Target: a response regulator receiver protein from Cyanobacteriota.

Target sequence: MIVEDEAVTRTALAVLLEHQGAIVISVGSIQEGIQALQSGFQPDLLVSNIRLPDGNGARVLEAIRQQDAEYKRQTPAIALTGEAIEMIRHDPDSAGFEIYLPKPYDSEILLTTIARLMSDRARE

Starting minibinder sequence: PPLTPPREARKRRLQAIIALLQQSIAKLEKAIRNGEPGVQENKDLAAIQKSMVRNLRKFIAGA

In silico complex, binder last:
């Protein structure tokens, strides 16, 4: 699942991941993300902005963690943040992501990060 | 993998996404030059989108 509020960036990131063989659900808000989860979508990975128009992207991760507990799994999650990572680490509302990538990020580095997380998960 | 009509359609989609990204980059750079609010956010977004153009071009060249 991708949570990105900027429509052109959201579309481009989905296409980049689909080219790598991913099935992508991309949403522009926390509420849309929660609705997708409630409709039965079970993501293998979350990539989310921390700051979104309707709040903190960690709320989507919190909803995924509730599903993870039911199925005894831990979905890997990447946060994309324009704020200093040290400040995000002191914010309990932004906690729980495995990786925090600073903005501006390089899309190639994001894709290699995703591939590495998905490879490690397949070994479990 | 062998070339098929779906593969040519995917190339055209990648090229269309590059065009959308380039239009968005131009708008962001104009907003920055004009001193519109959110300069740092616009700079970050333009840099992200430029990296996506480079990455999509590699996919097209590798096809």
């Amino acid at each position: 699942m991708i949570v990105e509020d900027e429509a052109v960036t959201r579309t481009a990131l989905a296409v980049l991941l689909e080219h790598q063989g991913a099935i992508v659900i991309s949403v522009g808000s926390i509420q849309e993300g929660i609705q997708a989860l409630q409709s039965g979508f079970q993501p293998d990975l979350l990539v989310s902005n921390i700051r979104l128009p309707d709040g903190n992207g960690a709320r989507v991760l919190e909803a995924i963690r509730q599903q993870d507990a039911e199925y005894k799994r831990q979905t890997p999650a990447i946060a994309l943040t324009g704020e200093a990572i040290e400040m995000i680490r002191h914010d309990p509302d932004s906690a729980g992501f495995e990786i925090y990538l600073p903005k501006p990020y390089d899309s190639e580095i994001l894709l290699t990060t995703i591939a590495r997380l998905m490879s490690d998960r397949a070994r479990e | 993998p062998p070339l098929t009509p779906p593969r040519e359609a995917r190339k055209r989609r990648l090229q269309a996404i590059i065009a959308l990204l380039q239009q968005s980059i131009a708008k962001l750079e104009k907003a920055i030059r004009n001193g519109e609010p959110g300069v740092q956010e616009n700079k970050d977004l333009a840099a992200i989108q430029k990296s996506m153009v480079r990455n999509l071009r590699k996919f097209i060249a590798g096809a």

Every structure and every effect on binding described here comes from computation rather than experiment.

## Step 1: L20F

How is binding affected by L20F, in the binder's first helix?

Result: It hardly changes in the prediction, so the starting design remains the reference, the best design so far. Leu20 only grazes the target's Val8, whereas the larger Phe20 rests against Val8 and Thr11. The binder's Leu21 loses its own contact with Val8, which may cancel the gain.

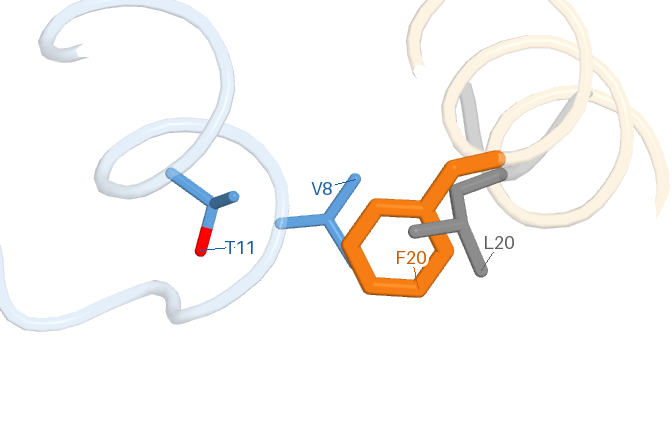
L20F, with the old side chain in gray, the new one in orange, and the target's Val8 and Thr11 in blue. These views use one predicted model apiece and draw its polar contacts as dashes; the description keeps to bonds found in a majority of the models.

## Step 2: R10E+I17A

Would you expect R10E+I17A, both in the first helix, to help this binder engage the target?

Result: Yes, it is predicted to help, and this variant becomes the reference. Arg10 has no steady partner, but Glu10 lies against the target's His19 and hydrogen-bonds to it. Shrinking Ile17 to alanine gives up the target's Ala12 while keeping Val15. The binder's Leu14, Leu20 and Phe59 also gain contacts with the target's His19, Thr11 and Gln20, respectively. The helices may be settling more snugly, though neither mutation can be credited alone.

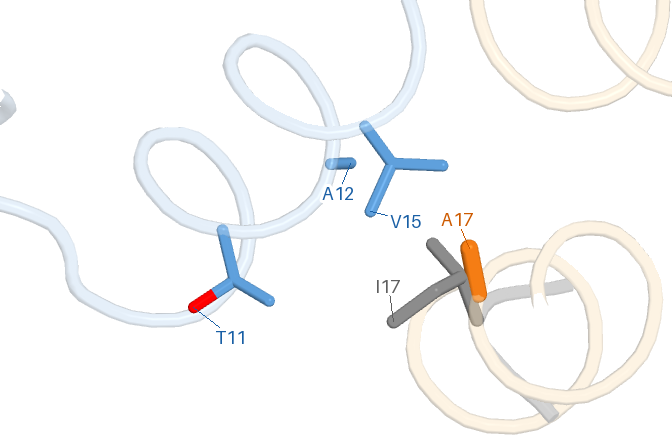
I17A beside the target's Thr11, Ala12 and Val15.

## Step 3: R13A+L56W

Might the R13A+L56W variant, with a mutation in each helix, bind the target more poorly?

Result: Yes, far poorer binding is expected, and the reference stays. Ala13 loses Arg13's salt bridge to the target's Glu18 and its contact with Val15. Trp56 reaches beyond Leu56's partner, the target's Leu16, to Ala12 and Val15, while the binder's Ala17 and Leu20 lose their contacts. The lost charge pair, crowding by the large ring, or both could be responsible.

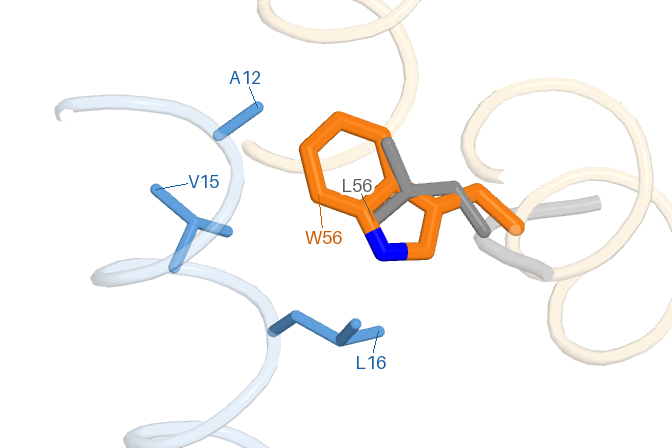
L56W with the target's Ala12, Val15 and Leu16.

## Step 4: L14Y

Claim: L14Y, in the first helix, makes a better binder than the reference. Agree or disagree?

Result: Disagree; it is predicted to bind worse, so Leu14 stays. Leucine rests on the target's His19. Tyrosine keeps that contact, adds a hydrogen bond to it and reaches Val15. However, the binder's Glu10 loses His19 and Ala17 loses Val15, suggesting that the ring gains its contacts at its neighbors' expense.

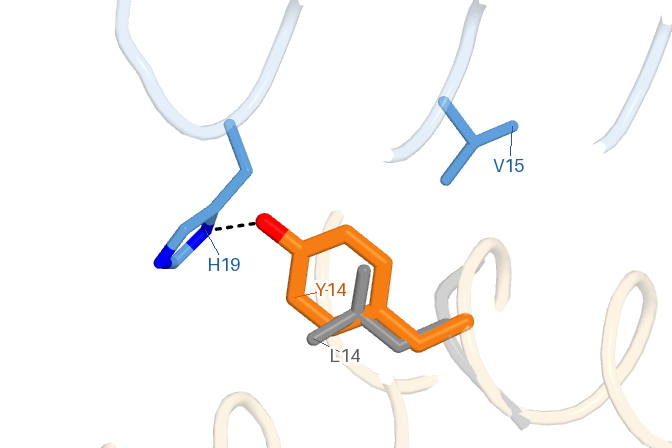
L14Y near the target's Val15 and His19.

## Step 5: Q23R

Does the Q23R variant hold on to the target more tightly?

Result: Seemingly not; its modelled grip stays similar, and the reference is unchanged. Neither glutamine nor arginine at this first-helix position makes steady contact with the target, so the added charge has no evident partner there.

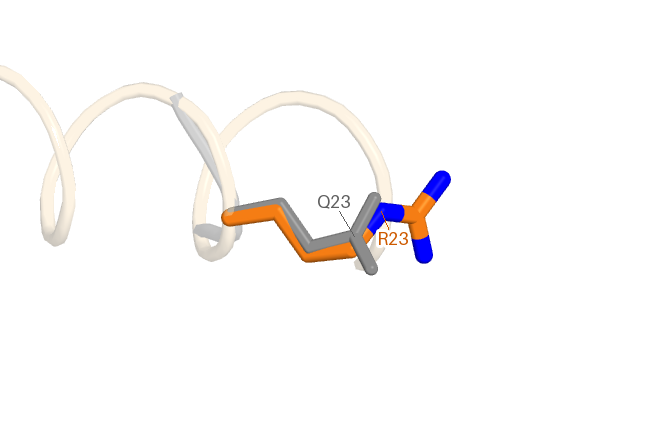
Q23R, with no target residue close enough to be drawn.

## Step 6: R7Q

What does R7Q, early in the first helix, do to binding?

Result: It improves predicted binding, and Gln7 joins the reference. The mutation removes a positive charge, but neither side chain touches the target steadily, so the contacts do not explain the gain.

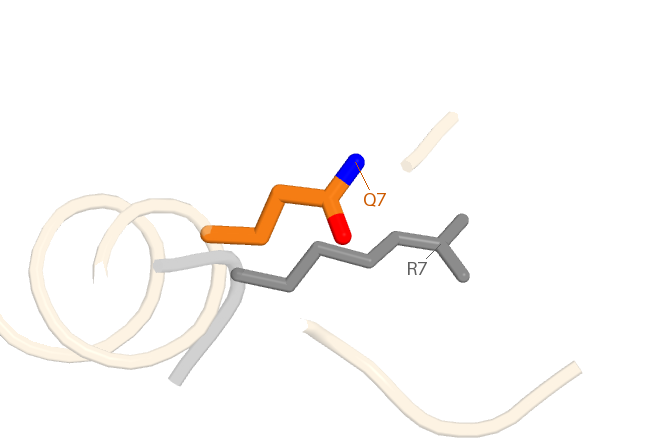
R7Q, with no target residue near enough to show.

## Step 7: E10H

Would you expect E10H to help the binder engage the target?

Result: No, it is predicted to hinder engagement, and Glu10 stays. Like glutamate, histidine touches and hydrogen-bonds to the target's His19. Farther away, the binder's Leu20 loses the target's Val8 and Thr11, and Phe59 loses Gln20, although Leu21 picks up Val8. Glutamate may support a better overall seating, even though the local contacts look alike.

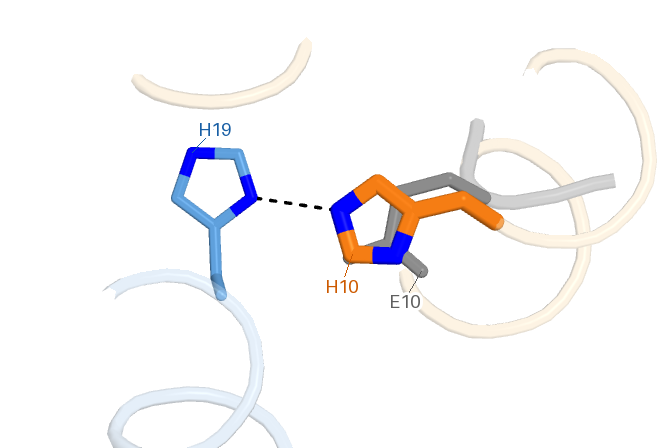
E10H next to the target's His19.

## Step 8: N55Q

Might N55Q, in the second helix, be expected to weaken binding?

Result: No; predicted binding is similar, and the reference keeps Asn55. Both amides lie against the target's Leu16 and Glu108. The longer glutamine gives up the hydrogen bond to the target's Ser107 and reaches Leu111 instead, apparently an even trade.

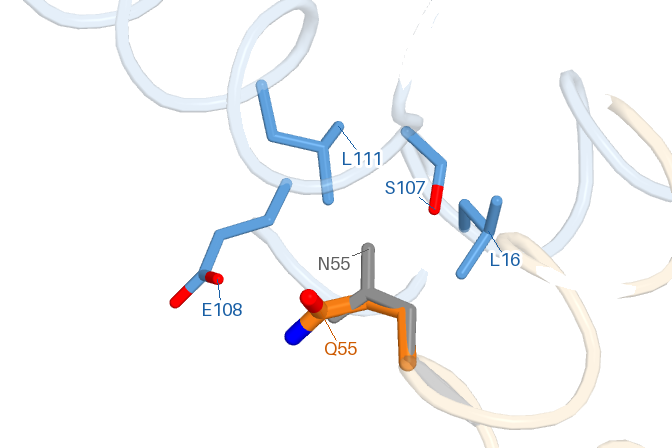
N55Q among the target's Leu16, Ser107, Glu108 and Leu111.

## Step 9: D44I

Claim: D44I, in the second helix, improves on the reference. Agree or disagree?

Result: Disagree; computed binding is about equal, so Asp44 stays. Aspartate touches Pro104 in a target loop, and isoleucine also meets the adjacent Lys103. Extra nonpolar surface seems to bring little here.

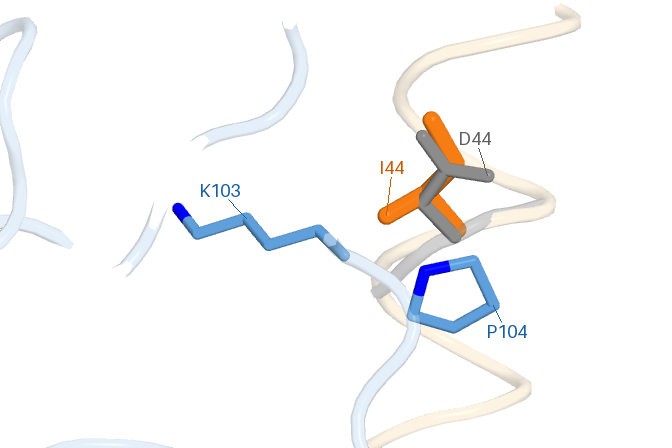
D44I beside the target's Lys103 and Pro104.

## Step 10: A17T

Does A17T give the binder a tighter hold on the target?

Result: Seemingly not; the predicted hold is much the same, and Ala17 remains. Threonine keeps alanine's contact with the target's Val15 and regains Ala12, which the original isoleucine also touches. A little more bulk appears tolerable, but reaching Ala12 offers no clear advantage.

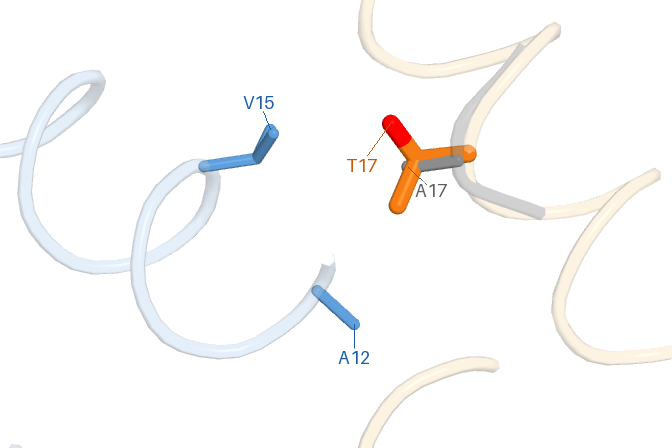
A17T with the target's Ala12 and Val15.

## Step 11: L14S

How is binding affected by L14S?

Result: Negatively, and by a large margin in the prediction; the reference keeps Leu14. Serine replaces leucine's packing against the target's His19 with a hydrogen bond. As with tyrosine, the binder's Glu10 and Ala17 lose their partners, and new contacts from Leu21 and Ser51 to the target's Val8 and Ser107 do not compensate. Both replacements hydrogen-bond to His19 yet fare worse, suggesting that leucine's nonpolar fit matters more.

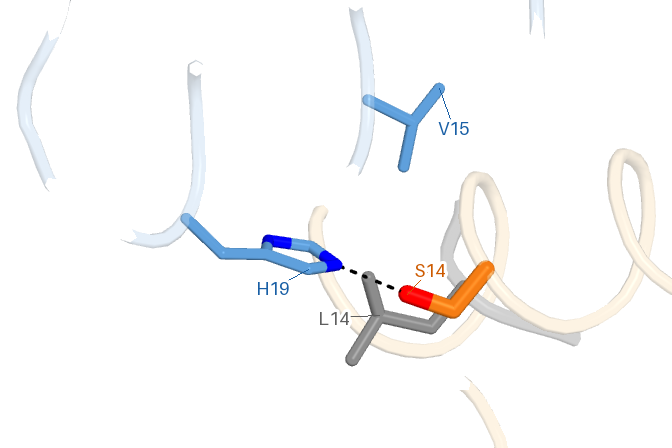
L14S near the target's Val15 and His19.

## Step 12: L45A

Would you expect L45A, in the second helix, to aid engagement?

Result: No, modelled engagement seems unaffected, and Leu45 is retained. Alanine loses leucine's contact with the target's Glu6, while the binder's Arg13 gains packing against the target's Glu18. A nonpolar side chain beside a charged loop residue may contribute little to begin with.

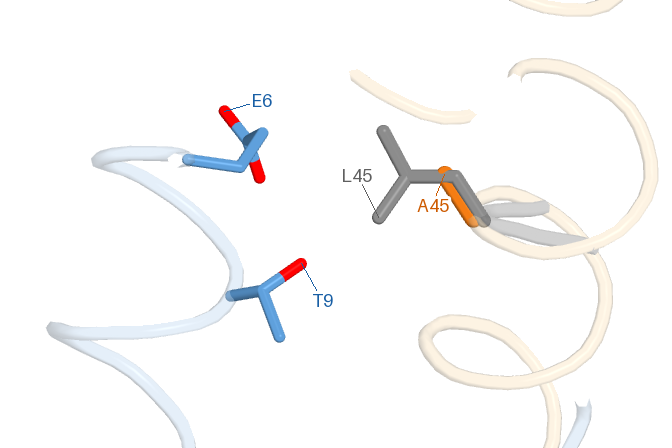
L45A with the target's Glu6 and Thr9.

## Step 13: L21Y

Might the L21Y variant, altered in the first helix, bind more poorly?

Result: Yes, much poorer binding is expected, so Leu21 stays. Leucine sits against the target's small Ala12. Tyrosine spreads over Val8, Thr11 and Ala12 and hydrogen-bonds to the Ala12 backbone. The binder's second helix gains contacts too, but its Glu10, Ala17 and Leu20 lose packing against the target's His19, Val15 and Val8, respectively. The ring may be too bulky to let the first helix lie as before.

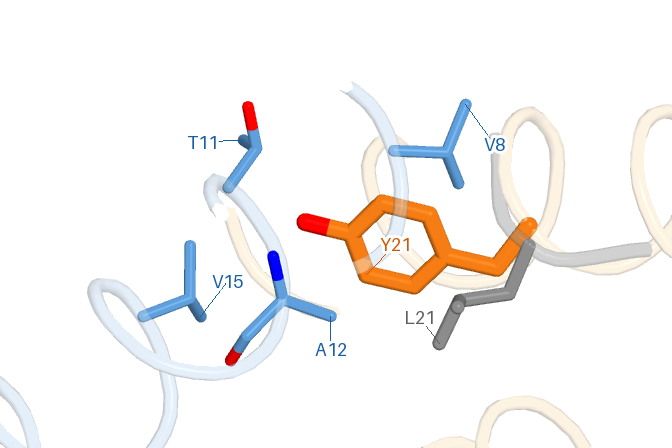
L21Y among the target's Val8, Thr11, Ala12 and Val15.

## Step 14: D44E

Claim: the D44E variant binds better than the reference. Agree or disagree?

Result: Disagree; the two are about equal in the prediction, and Asp44 remains. The longer glutamate keeps the target's Pro104 and reaches Lys103, forming a salt bridge. Such pairs compete with water and restrain flexible side chains, which may explain the lack of benefit.

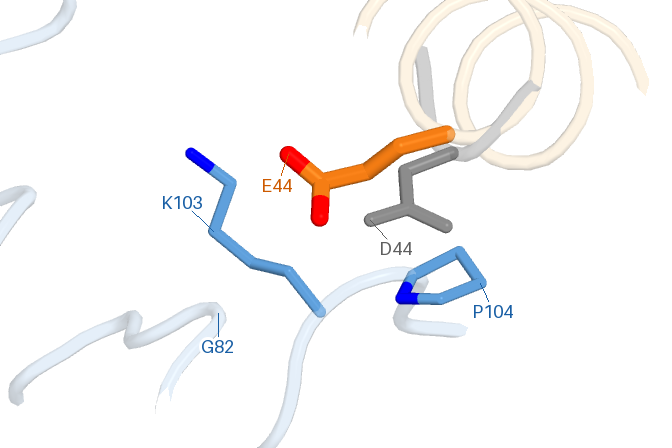
D44E with the target's Gly82, Lys103 and Pro104.

## Step 15: A63L

Does A63L, in the loop at the binder's C-terminus, tighten its hold on the target?

Result: Seemingly yes; predicted binding improves, and Leu63 enters the reference. Alanine has no steady contact, whereas leucine just brushes the target's His19. The binder's Leu21 also regains the target's Val8. Added nonpolar cover near His19 may help, but so light a touch is an uncertain explanation.

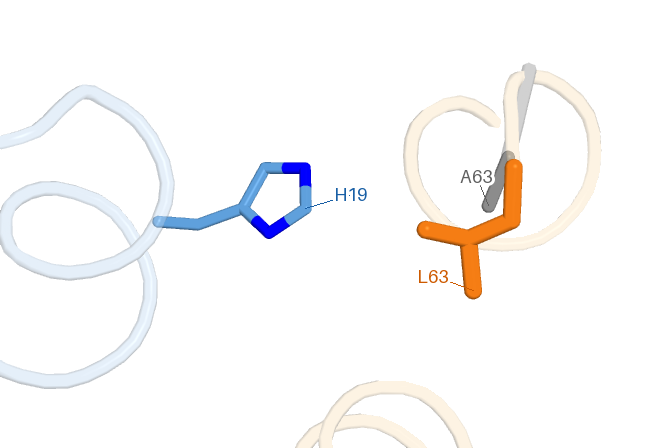
A63L near the target's His19.

## Step 16: R54Y

How does binding respond to R54Y, in the second helix?

Result: Hardly at all in the prediction, and Arg54 stays. Tyrosine loses arginine's salt bridge to the target's Asp106 and finds no steady partner. The binder's Ser51 gains a hydrogen bond to the target's Ser107, while Asn55 slips off the target's Leu16. The bridge appears dispensable, or else its loss is offset.

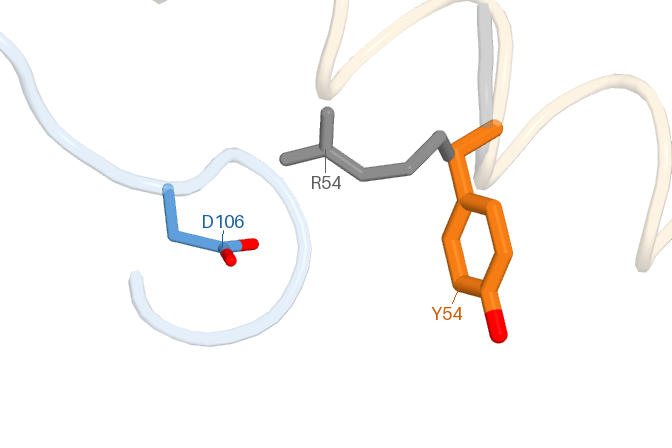
R54Y beside the target's Asp106.

## Step 17: D44V

Would you expect D44V to help this binder engage the target?

Result: No, computed engagement seems unaffected, and the reference stands. Valine adds the target's Lys103 to the existing Pro104 contact, and the binder's Arg13 gains contact with the target's Val15. Together with isoleucine and glutamate, this suggests that position 44 accepts acidic and nonpolar side chains alike.

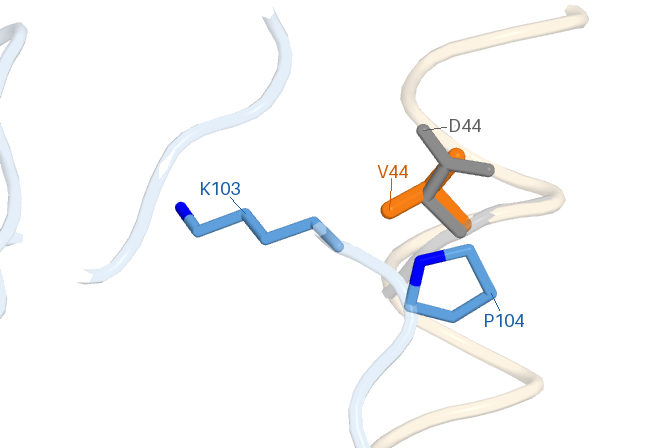
D44V with the target's Lys103 and Pro104.

## Step 18: L56K

Might L56K be expected to weaken binding?

Result: Yes, far weaker binding is predicted, and Leu56 stays. Leucine rests against the target's Leu16, but with lysine the binder cannot be placed reliably, so its new contacts are unknown. A plausible cause is the cost of burying a charge against a nonpolar surface.

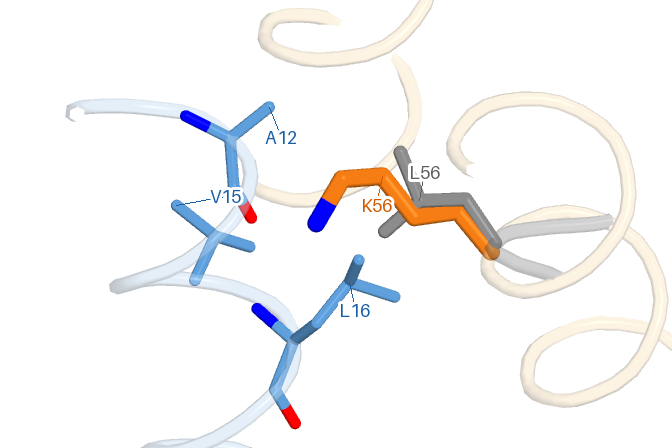
L56K laid onto the earlier design's pose, with the target's Ala12, Val15 and Leu16.

## What this target wants

The best design carries R7Q+R10E+I17A+A63L. It is predicted to bind far better than the start, with a confidently modelled interface.

Final sequence: PPLTPPQEAEKRRLQAAIALLQQSIAKLEKAIRNGEPGVQENKDLAAIQKSMVRNLRKFIAGL

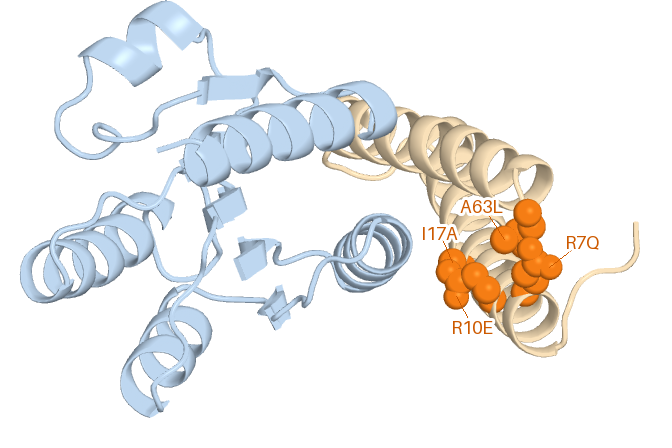
The whole final complex, with the target in pale blue, the binder in pale orange, and side chains that differ from the start as orange spheres.

The predictions favor a fitted, mostly nonpolar face against the target helix running from Val8 to Gln20. On the binder's first helix, that means leucine at 14 and 21, with a small residue at 17. Glu10 hydrogen-bonds to the target's His19 and is preferred over histidine, while the binder's Arg13 pairs with the target's Glu18. Gln7 and Leu63 are also favored in the binder, for less clear reasons.

On the second helix, nonpolar Met52, Leu56 and Phe59 gather around the target's Leu16, and the binder's Ile48 covers the target loop from Lys103 to Tyr105. The binder's Gln49 and Ser51 supply hydrogen bonds, and Lys58 a salt bridge. Of these positions only 56 is varied, so the others' importance is inferred from the modelled structure. Binder positions 20, 23, 44, 45, 54 and 55 tolerate the replacements tried.

The predictions disfavor tyrosine at 14 or 21, serine at 14, lysine at 56, and tryptophan at 56 combined with the loss of Arg13. More broadly, they tend to disfavor a side chain that gains contacts of its own while its neighbors lose theirs.